Researcher: A helix phenylalanine, contacted by both CDR-H1 and CDR-H3 of our antibody Fv, marks this site on a stress-response A/B barrel domain-containing protein.

The target is: MTTTGVMHLVLFKLKDSLTEEQVKEFCDDMLALKSLCVHHETREPYIINSSGGRDNSPEGAQGGFTHGFVVEFSNEEQRDYYVFKDPAHQAFVKKNSPRFDDVRVLDYTKSVY

The starting Fv is: VH: QVQLQESGPGLVKPSETLSLTCTVSGFEKDMGYYHWVRQAPGKGLEWLGVIRIYYKPRYNTPFTSRLTISVDTSKNQFSLKLSSVTAADTAVYYCARSLYQEIDHWGQGTLVTVSS VL: EIVLTQSPDFQSVTPKEKVTITCRASQSISRYLHWYQQKPDQSPKLLIKHASELVSGIPSRFSGSGSGTDFTLTINSLEAEDAATYYCQQSLDRIRTFGQGTKLEIK

Predicted starting complex, target first:
């Protein structure tokens, strides 16, 4: 039986006032979570994949969001740990929350429609 | 177990600011959502707003100009301030928590009466 | 704003009977609908989450169904202790809304 992963889609509305260096730092911090997030029980990294970038959609339907990220987990428990408990994720939010005006999240289990 | 308790004055004069605090026992390091909900006497539940630590609060549309929700993590508290109150703001005020989408824990509620 | 409209507003009910309460959303909310029970002078209590998931510790006589815009709470064999006001609440939108409530009283 194939294990289906959980995809965590996150859109950020970064502040217009950020410098290019601040935007790069934000993105580097977000992508570093793949290495920094370890599960408290296993002491092992648990993010399967992470990617992201600046919006370049031509449709005009991005709603003011500037950057998107995709984070992959093997199951809901690990996604829940990331979202609610992981201290590296919490530190990321604490440090970077002054740099964005909004966040939008959509999660799905692969192949569940 | 998470427990929530509202506190604040039960009587507020018209045009003044209603101020309530919710103390959260077991206010842990989890990034839960903390809500204010009110219920006027004999009426239904009205969702006022929500806050998650470090994030901007969200307010129900009619209250965006009058409502402030804030967190004080050092005291395990989150607070409500509603300015320019009238008799229409008389209600039982609940604080509540959701970890996921559903509200799974409620405070006992506190009646606030707006009267001269 | 997503408006939730419950039916009926009020119902006088007999123990042991089946009771059905409906909630209609002004737009599709998928399954992001939750049911709460509020007894007189008490705080609300979560009964059902995500339209149909019974919360641990809630009697099995309660059930929920629906998706999209039309949702139903059912009490299959009413007990006297079920006299209360019932609310639906949506969580699709970051701005949450409640239905206006359905009050059940014992005949």
């Amino acid at each position: 039986m194939t294990t289906t992963g959980v995809m965590h889609l996150v859109l950020f509305k970064l502040k217009d006032s950020l410098t290019e260096e601040q935007v790069k730092e934000f993105c580097d911090d977000m992508l570093a979570l793949k290495s920094l997030c370890v599960h408290h029980e296993t002491r092992e990294p648990y993010i399967i994949n992470s990617s992201g970038g600046r919006d370049n959609s031509p449709e005009g339907a991005q709603g003011g969001f500037t950057h998107g990220f995709v984070v992959e987990f093997s199951n809901e428990e690990q996604r829940d740990y990331y979202v609610f408990k992981d201290p590296a994720h919490q530190a990321f939010v604490k440090k970077n929350s002054p740099r964005f005006d909004d966040v939008r999240v959509l999660d799905y289990t692969k192949s569940v429609y | 177990q998470v427990q929530l308790q509202e506190s604040g004055p039960g009587l507020v004069k018209p045009s003044e600011t209603l101020s309530l605090t919710c103390t959260v026992s077991g206010f842990e390091k989890d990034m839960g959502y903390y809500h204010w909900v009110r219920q006027a006497p004999g009426k239904g539940l009205e969702w006022l707003g929500v806050i998650r630590i470090y994030y901007k609060p969200r307010y129900n549309t009619p209250f965006t100009s009058r409502l402030t929700i804030s967190v004080d993590t050092s005291k395990n508290q989150f607070s409500l301030k509603l300015s320019s109150v009238t008799a229409a703001d008389t209600a039982v005020y609940y604080c509540a928590r959701s970890l996921y989408q559903e509200i799974d824990h409620w405070g006992q509620g506190t009646l606030v009466t707006v009267s001269s | 704003e997503i408006v939730l409209t419950q039916s009926p507003d009020f119902q006088s009910v007999t123990p042991k009977e089946k009771v059905t309460i409906t909630c209609r959303a002004s737009q599709s909310i998928s399954r992001y609908l939750h049911w709460y029970q509020q007894k007189p002078d008490q705080s609300p209590k979560l009964l059902i989450k995500h339209a149909s998931e019974l919360v641990s510790g809630i009697p099995s006589r309660f059930s929920g169904s629906g998706s999209g815009t039309d949702f139903t709470l059912t009490i299959n064999s009413l007990e006297a202790e079920d006299a209360a006001t019932y609310y639906c609440q949506q969580s699709l939108d970051r701005i949450r809304t409640f239905g206006q409530g359905t009050k059940l009283e014992i005949k």

How do they meet?

Modeller: Every structure and outcome here is a prediction, with no measured affinity behind it. Numbering runs sequentially along each chain, not by an antibody scheme.

That phenylalanine is target Phe84, contacted by heavy Asp30, Met31, Leu99 and Tyr100, with the charged target residues Asp80 and Lys85 nearby. CDR-H2 covers a hydrophobic patch of target Val93, Phe100 and Val103. It also reaches the target's acidic strand residues Asp101 and Asp102, where light Arg94 of CDR-L3 joins it.

Researcher: What verdict would you give heavy D30A + heavy Y100F + light R94K?

Modeller: Very unfavourable; predicted binding drops sharply, and the candidate has no reliable placement. Previously, heavy Asp30 paired with target Lys85, heavy Tyr100 hydrogen-bonded to target Asp80, and light Arg94 paired with target Asp102. Alanine lacks the charge and phenylalanine the hydroxyl, so lost polar contacts are a plausible cause.

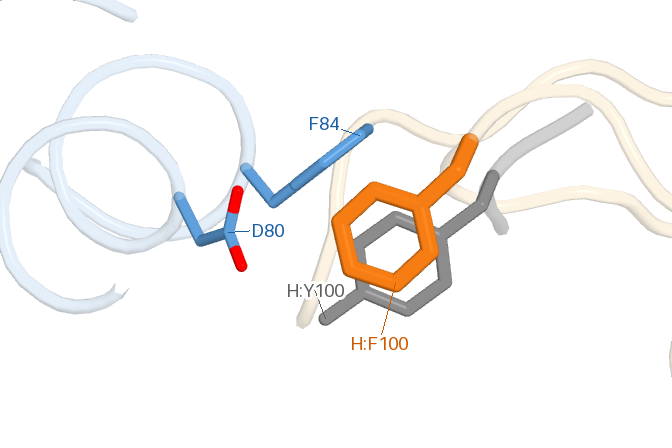
Heavy Y100F beside target Asp80 and Phe84, with the old side chain gray, the new one orange and target residues blue. Dashes in these pictures mark polar contacts in a single prediction; the text follows the consensus of the predictions, so the two can differ.

Researcher: Does heavy I53L + heavy K56L tighten or loosen the modelled complex?

Modeller: It loosens it greatly. Heavy Ile53 had no lasting contact, while heavy Lys56 formed a salt bridge with target Asp101, though near the like charge of target Lys15. Losing that bridge may matter in this setting, but the new arrangement is too uncertain to tell.

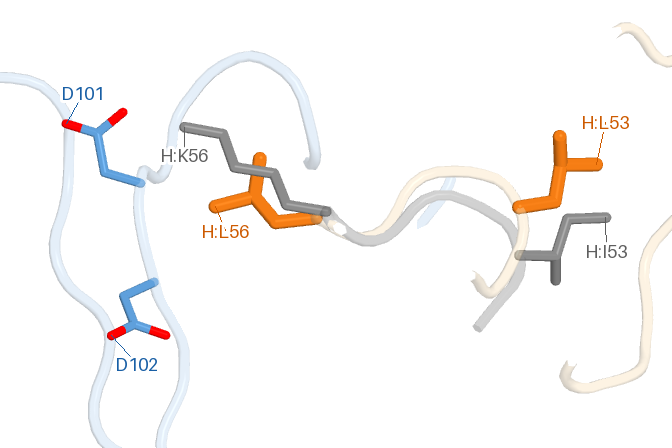
Heavy I53L + heavy K56L near target Asp101 and Asp102.

Researcher: Is the heavy Y55F + heavy Y100K candidate a stronger binder?

Modeller: Yes, it is predicted stronger and becomes the baseline. Heavy Phe55 keeps the tyrosine's packing against target Val93, Phe100 and Val103. In CDR-H3, heavy Lys100 replaces a hydrogen bond to target Asp80 with a salt bridge and still lies against target Phe84. Lysine's charged tip and hydrocarbon stem probably suit that pair, outweighing a lost backbone hydrogen bond from heavy Lys29 to target Gln90.

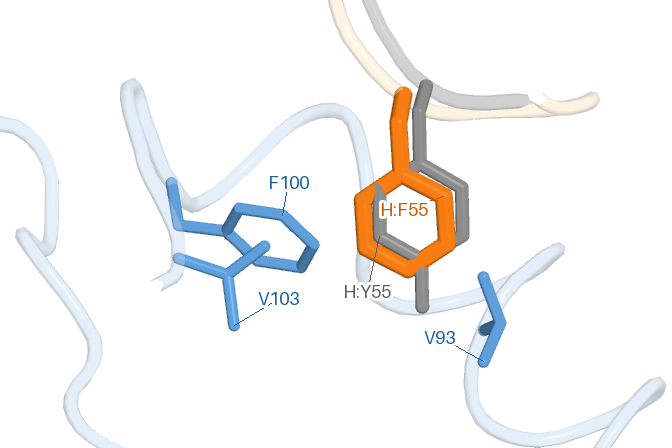
Heavy Y55F with target Val93, Phe100 and Val103.

Researcher: Quick check on heavy R52N + heavy K56L + light R31K: gain, loss, or wash?

Modeller: A predicted gain, and all three edits carry forward. Heavy Lys56, by now resting against target Asp101, becomes a leucine covering target Phe100, Asp102 and Val103. Heavy Asn52 gives up arginine's hydrogen bond to the target Val83 backbone, and light 31 has no steady contact either way.

The neighbours rearrange too. Heavy Tyr54 leaves target Lys94 and Ser97 for Phe100, Val103 and Val105, while heavy Phe55 leaves target Phe100. Better hydrophobic coverage may explain the gain.

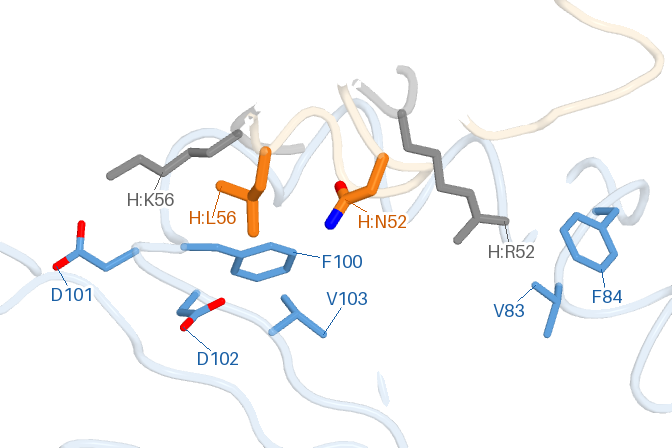
Heavy R52N + heavy K56L with target Val83, Phe100, Asp101, Asp102 and Val103.

Researcher: How would you judge heavy E28A + heavy Y54N?

Modeller: Strongly unfavourable; computed binding falls and no dependable complex emerges. Heavy Glu28 only grazed target Gln90, whereas heavy Tyr54 lay against target Val93, Phe100, Val103 and Val105. A small polar asparagine could hardly cover that surface, making it the likelier cause.

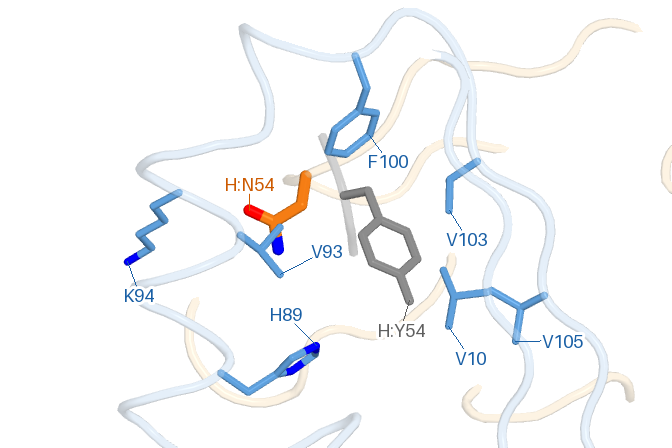
Heavy Y54N among target Val93, Phe100, Val103 and Val105.

Researcher: In the model, does heavy L56R + heavy R58F tighten or loosen things?

Modeller: It loosens the modelled complex. Heavy Arg56 hydrogen-bonds to the backbone of target Ser97 and Phe100 and packs there, but loses leucine's contact with target Asp102 and Val103. Heavy Phe58 merely brushes target Asp102, where arginine made a salt bridge. The new hydrogen bonds apparently fail to compensate.

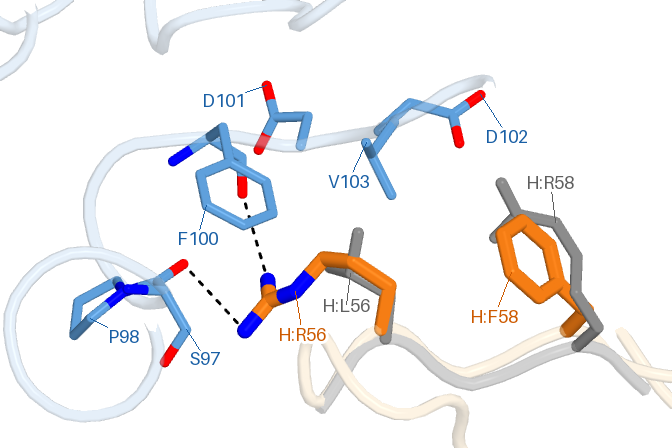
Heavy L56R + heavy R58F with target Ser97, Phe100, Asp102 and Val103.

Researcher: Does heavy M31R + heavy I53F + light R94N make a stronger binder?

Modeller: No, it is predicted far weaker, with its position on the target unresolved. Heavy Met31 packed against target Phe84 and Gln90, sharing a backbone hydrogen bond with the former. Heavy Ile53 had come to rest on target Val83, and light Arg94 paired with target Asp102. Added charge, added bulk or the missing salt bridge could each contribute.

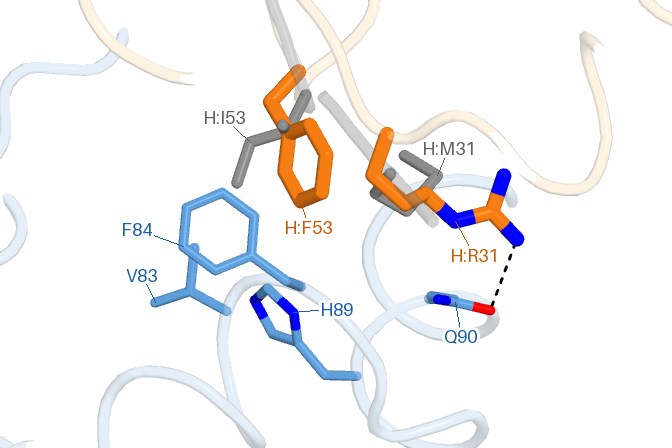
Heavy M31R + heavy I53F near target Val83, Phe84 and Gln90.

Researcher: Heavy F55H + heavy K100I: gain, loss, or wash?

Modeller: A large predicted loss. Heavy His55 retains target Val93 and Ser97 but drops Lys94. Heavy Ile100 cannot make lysine's salt bridge to target Asp80 and holds no steady contact. I suspect that missing charge, and new packing between heavy Met31 and target Val93 brings no rescue.

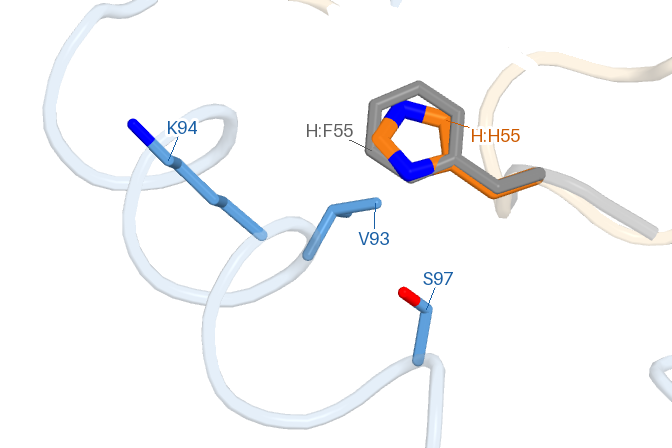
Heavy F55H beside target Val93, Lys94 and Ser97.

Researcher: What is your verdict on heavy I53M + heavy R58Y?

Modeller: Neutral; predicted binding is about flat, so the baseline stays. Heavy Met53 keeps target Val83 and adds Phe84, while heavy Tyr58 exchanges the salt bridge to target Asp102 for a hydrogen bond. Either the effects offset each other or both positions are tolerant.

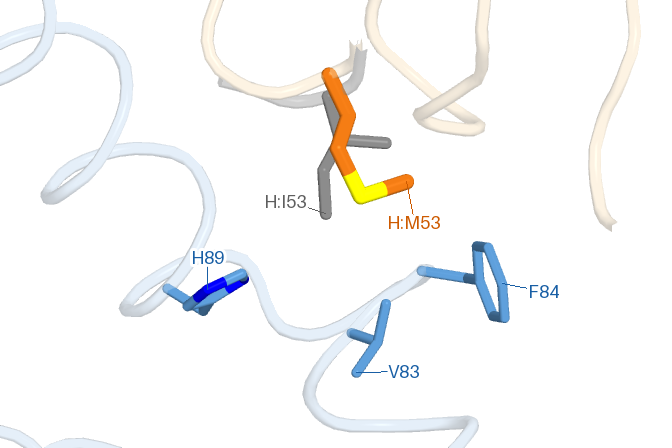
Heavy I53M with target Val83, Phe84 and His89.

Researcher: Is the modelled complex tighter or looser with heavy L56K + heavy K100Y?

Modeller: Much looser in the prediction, with no trustworthy geometry to inspect. Both edits restore starting residues. They remove the leucine that covered target Phe100 and Val103 and the lysine that paired with target Asp80, probably undermining both regions at once.

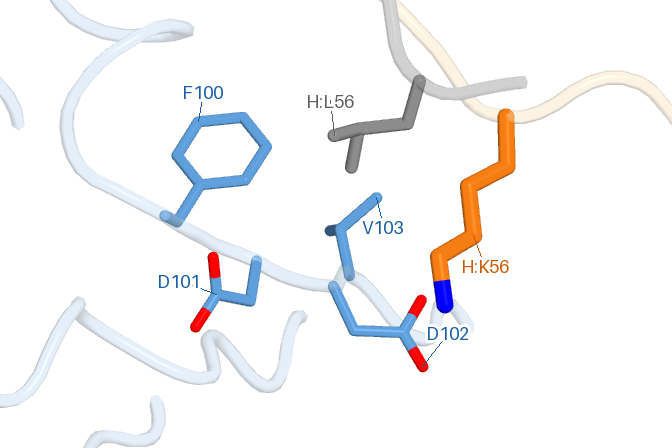
Heavy L56K against target Phe100, Asp101, Asp102 and Val103.

Researcher: Is heavy K29Q + heavy F55Y + heavy L99V stronger?

Modeller: No, it is expected to bind about as well and is not kept. Heavy 29 skims target Phe84, Lys85 and Gln90 either way. Heavy Tyr55 keeps target Lys94 and Ser97 but loses Val93, and heavy Val99 meets target Phe84 as leucine did. These positions seem to accept modest changes.

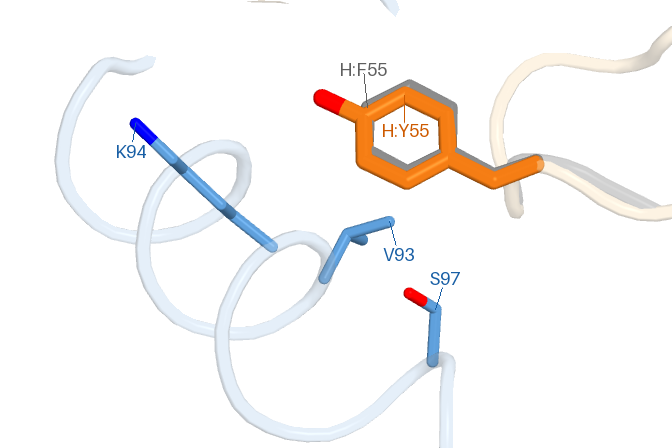
Heavy F55Y near target Val93, Lys94 and Ser97.

Researcher: Quick check on heavy K29V + heavy K100I: gain, loss, or wash?

Modeller: A large computed loss. Heavy Val29 sheds only glancing contacts. Heavy Ile100 lies against target Phe84, but the bridge to target Asp80 is gone. Heavy Met31 also loses its packing with target Phe84, and heavy Phe55 with target Val93. Hydrophobic contact at heavy 100 seems a poor substitute for charge.

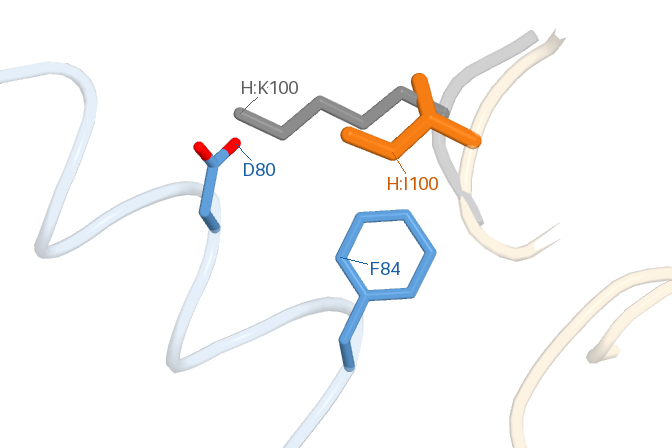
Heavy K100I with target Asp80 and Phe84.

Researcher: What verdict does heavy I53L + heavy R58H get?

Modeller: Favourable; predicted binding rises, and this becomes the baseline. Heavy Leu53 trades packing against target Val83 for light touches on Val83, Phe84 and Val93. Heavy His58 only grazes target Asp102, giving up the salt bridge, while light Arg94 gains packing with target Arg104. These contacts don't readily explain the gain. Heavy Leu53 and Leu56 fared badly together in the starting Fv, so their surroundings appear to matter.

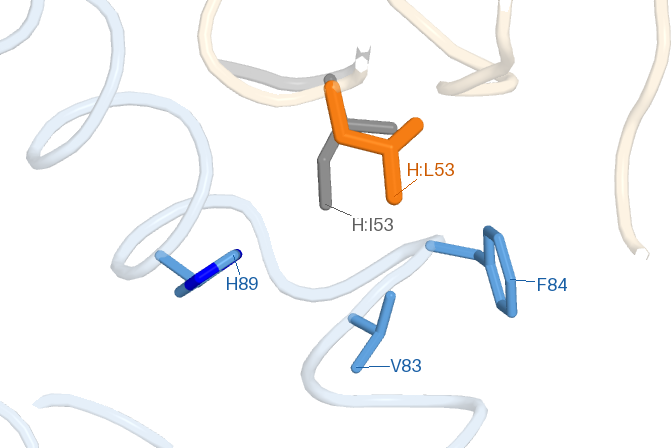
Heavy I53L beside target Val83, Phe84 and His89.

Researcher: Does heavy M31Q + heavy Y54R + heavy K100T tighten or loosen the complex?

Modeller: It loosens the modelled complex severely, leaving no credible binding arrangement. Heavy Met31 sat against target Phe84, heavy Tyr54 covered the hydrophobic patch, and heavy Lys100 paired with target Asp80. The edits put polar or charged groups against nonpolar surfaces and remove a matched charge, any of which could hurt.

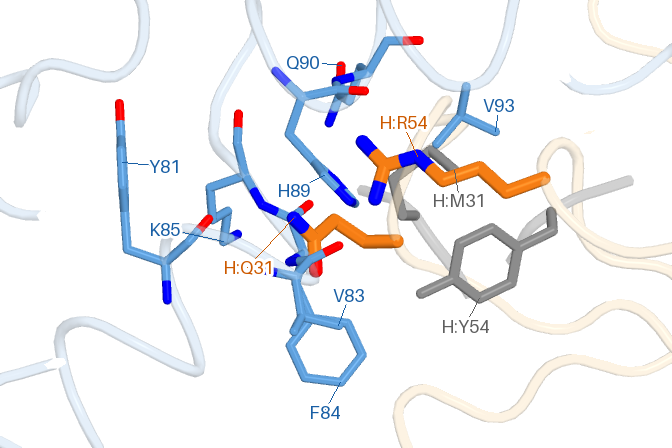
Heavy M31Q + heavy Y54R, laid onto the earlier design's pose, with target Val83, Phe84, Gln90 and Val93.

Researcher: Would heavy F55L + heavy H58Y + light R94N bind more strongly?

Modeller: No, predicted binding is about the same, and the baseline holds. Heavy Leu55 keeps target Val93 and Ser97 but not Lys94, and heavy Tyr58 gains a hydrogen bond to target Asp102. Light Asn94 loses arginine's contacts, including the bridge to target Asp102, and heavy Tyr54 and Leu56 shed some packing. However, target Arg104 is relieved of a nearby positive charge and pairs with light Asp93, which may compensate.

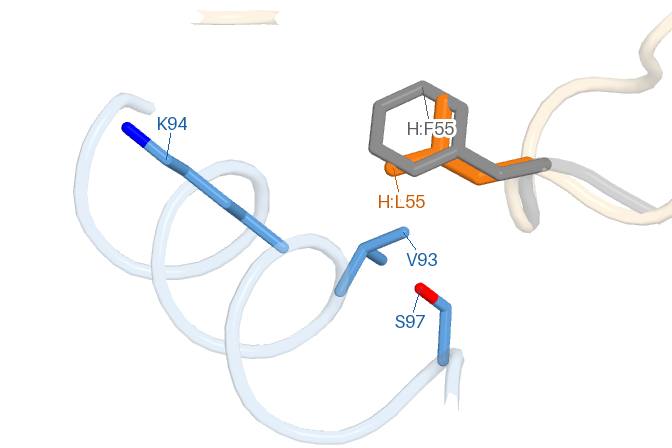
Heavy F55L with target Val93, Lys94 and Ser97.

Researcher: Heavy K100Y + light K31R: gain, loss, or wash?

Modeller: A large predicted loss. Heavy Tyr100 still lies against target Phe84, but offers target Asp80 a hydrogen bond in place of a salt bridge. Light 31 has no steady contact before or after, so this strongly suggests that the charge at heavy 100 matters.

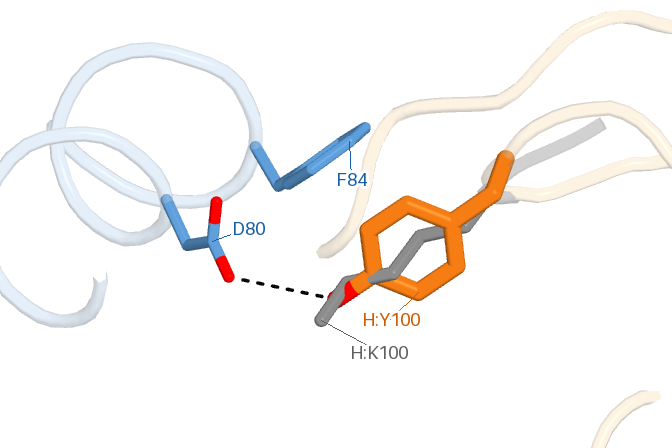
Heavy K100Y beside target Asp80 and Phe84.

Researcher: How would you rate heavy D30G + heavy L53F + heavy L56I?

Modeller: Very unfavourable; predicted binding falls steeply. Heavy Gly30 loses the salt bridge to target Lys85. Heavy Phe53 now presses against target Val83 and Phe84, while heavy Met31 loses its packing on the latter. Heavy Ile56 keeps target Asp102 and Val103 but not Phe100 or Asp101. The added aromatic contact apparently cannot repay those losses.

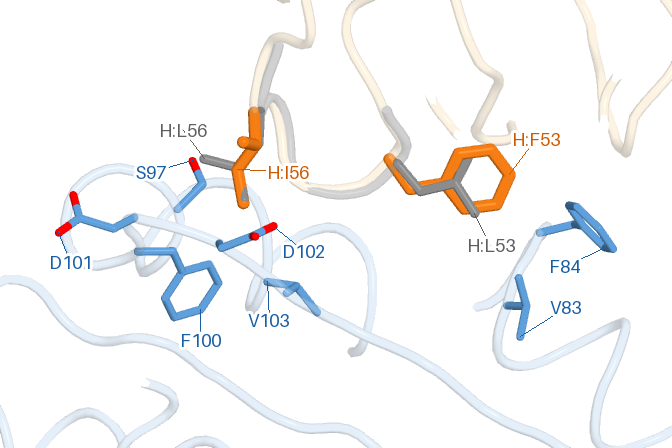
Heavy L53F + heavy L56I with target Val83, Phe84, Phe100, Asp102 and Val103.

Researcher: Which design comes out best overall?

Modeller: The baseline carrying heavy R52N + I53L + Y55F + K56L + R58H + Y100K and light R31K, which is predicted to bind far better than the start, with a confidently modelled interface.

Its sequence is: VH: QVQLQESGPGLVKPSETLSLTCTVSGFEKDMGYYHWVRQAPGKGLEWLGVINLYFLPHYNTPFTSRLTISVDTSKNQFSLKLSSVTAADTAVYYCARSLKQEIDHWGQGTLVTVSS VL: EIVLTQSPDFQSVTPKEKVTITCRASQSISKYLHWYQQKPDQSPKLLIKHASELVSGIPSRFSGSGSGTDFTLTINSLEAEDAATYYCQQSLDRIRTFGQGTKLEIK

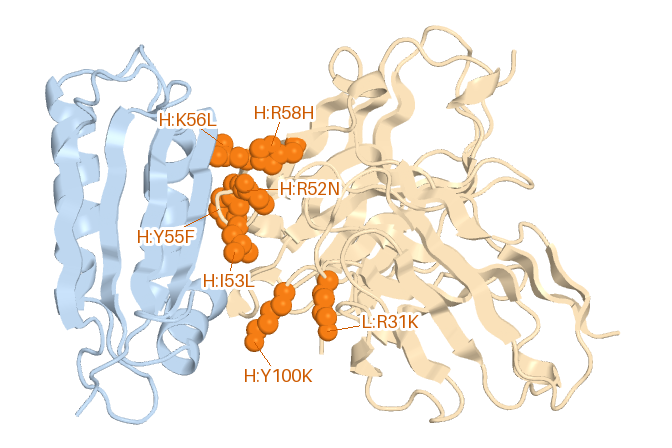
The whole final complex, with the target pale blue, the binder pale orange and side chains that differ from the start as orange spheres.

Researcher: So what does this target want from a binder?

Modeller: Edits came in groups, so individual preferences are inferences. The predictions most clearly favour lysine at heavy 100, pairing with target Asp80 while lying along Phe84. Nearby, they favour nonpolar side chains against that ring, heavy Met31 and leucine or valine at heavy 99, plus acidic heavy Asp30 facing target Lys85.

Over target Val93, Phe100, Val103 and Val105, they favour hydrophobic coverage from aromatic heavy Tyr54 and heavy Leu56. Heavy 55 accepts phenylalanine, tyrosine or leucine. Salt bridges to target Asp102 look negotiable: heavy 58 does well without one, and light Arg94 is replaceable when other contacts form.

The predictions argue against uncharged residues at heavy 100, polar or charged replacements at heavy 31, 54 and 56, and removing the acid at heavy 30.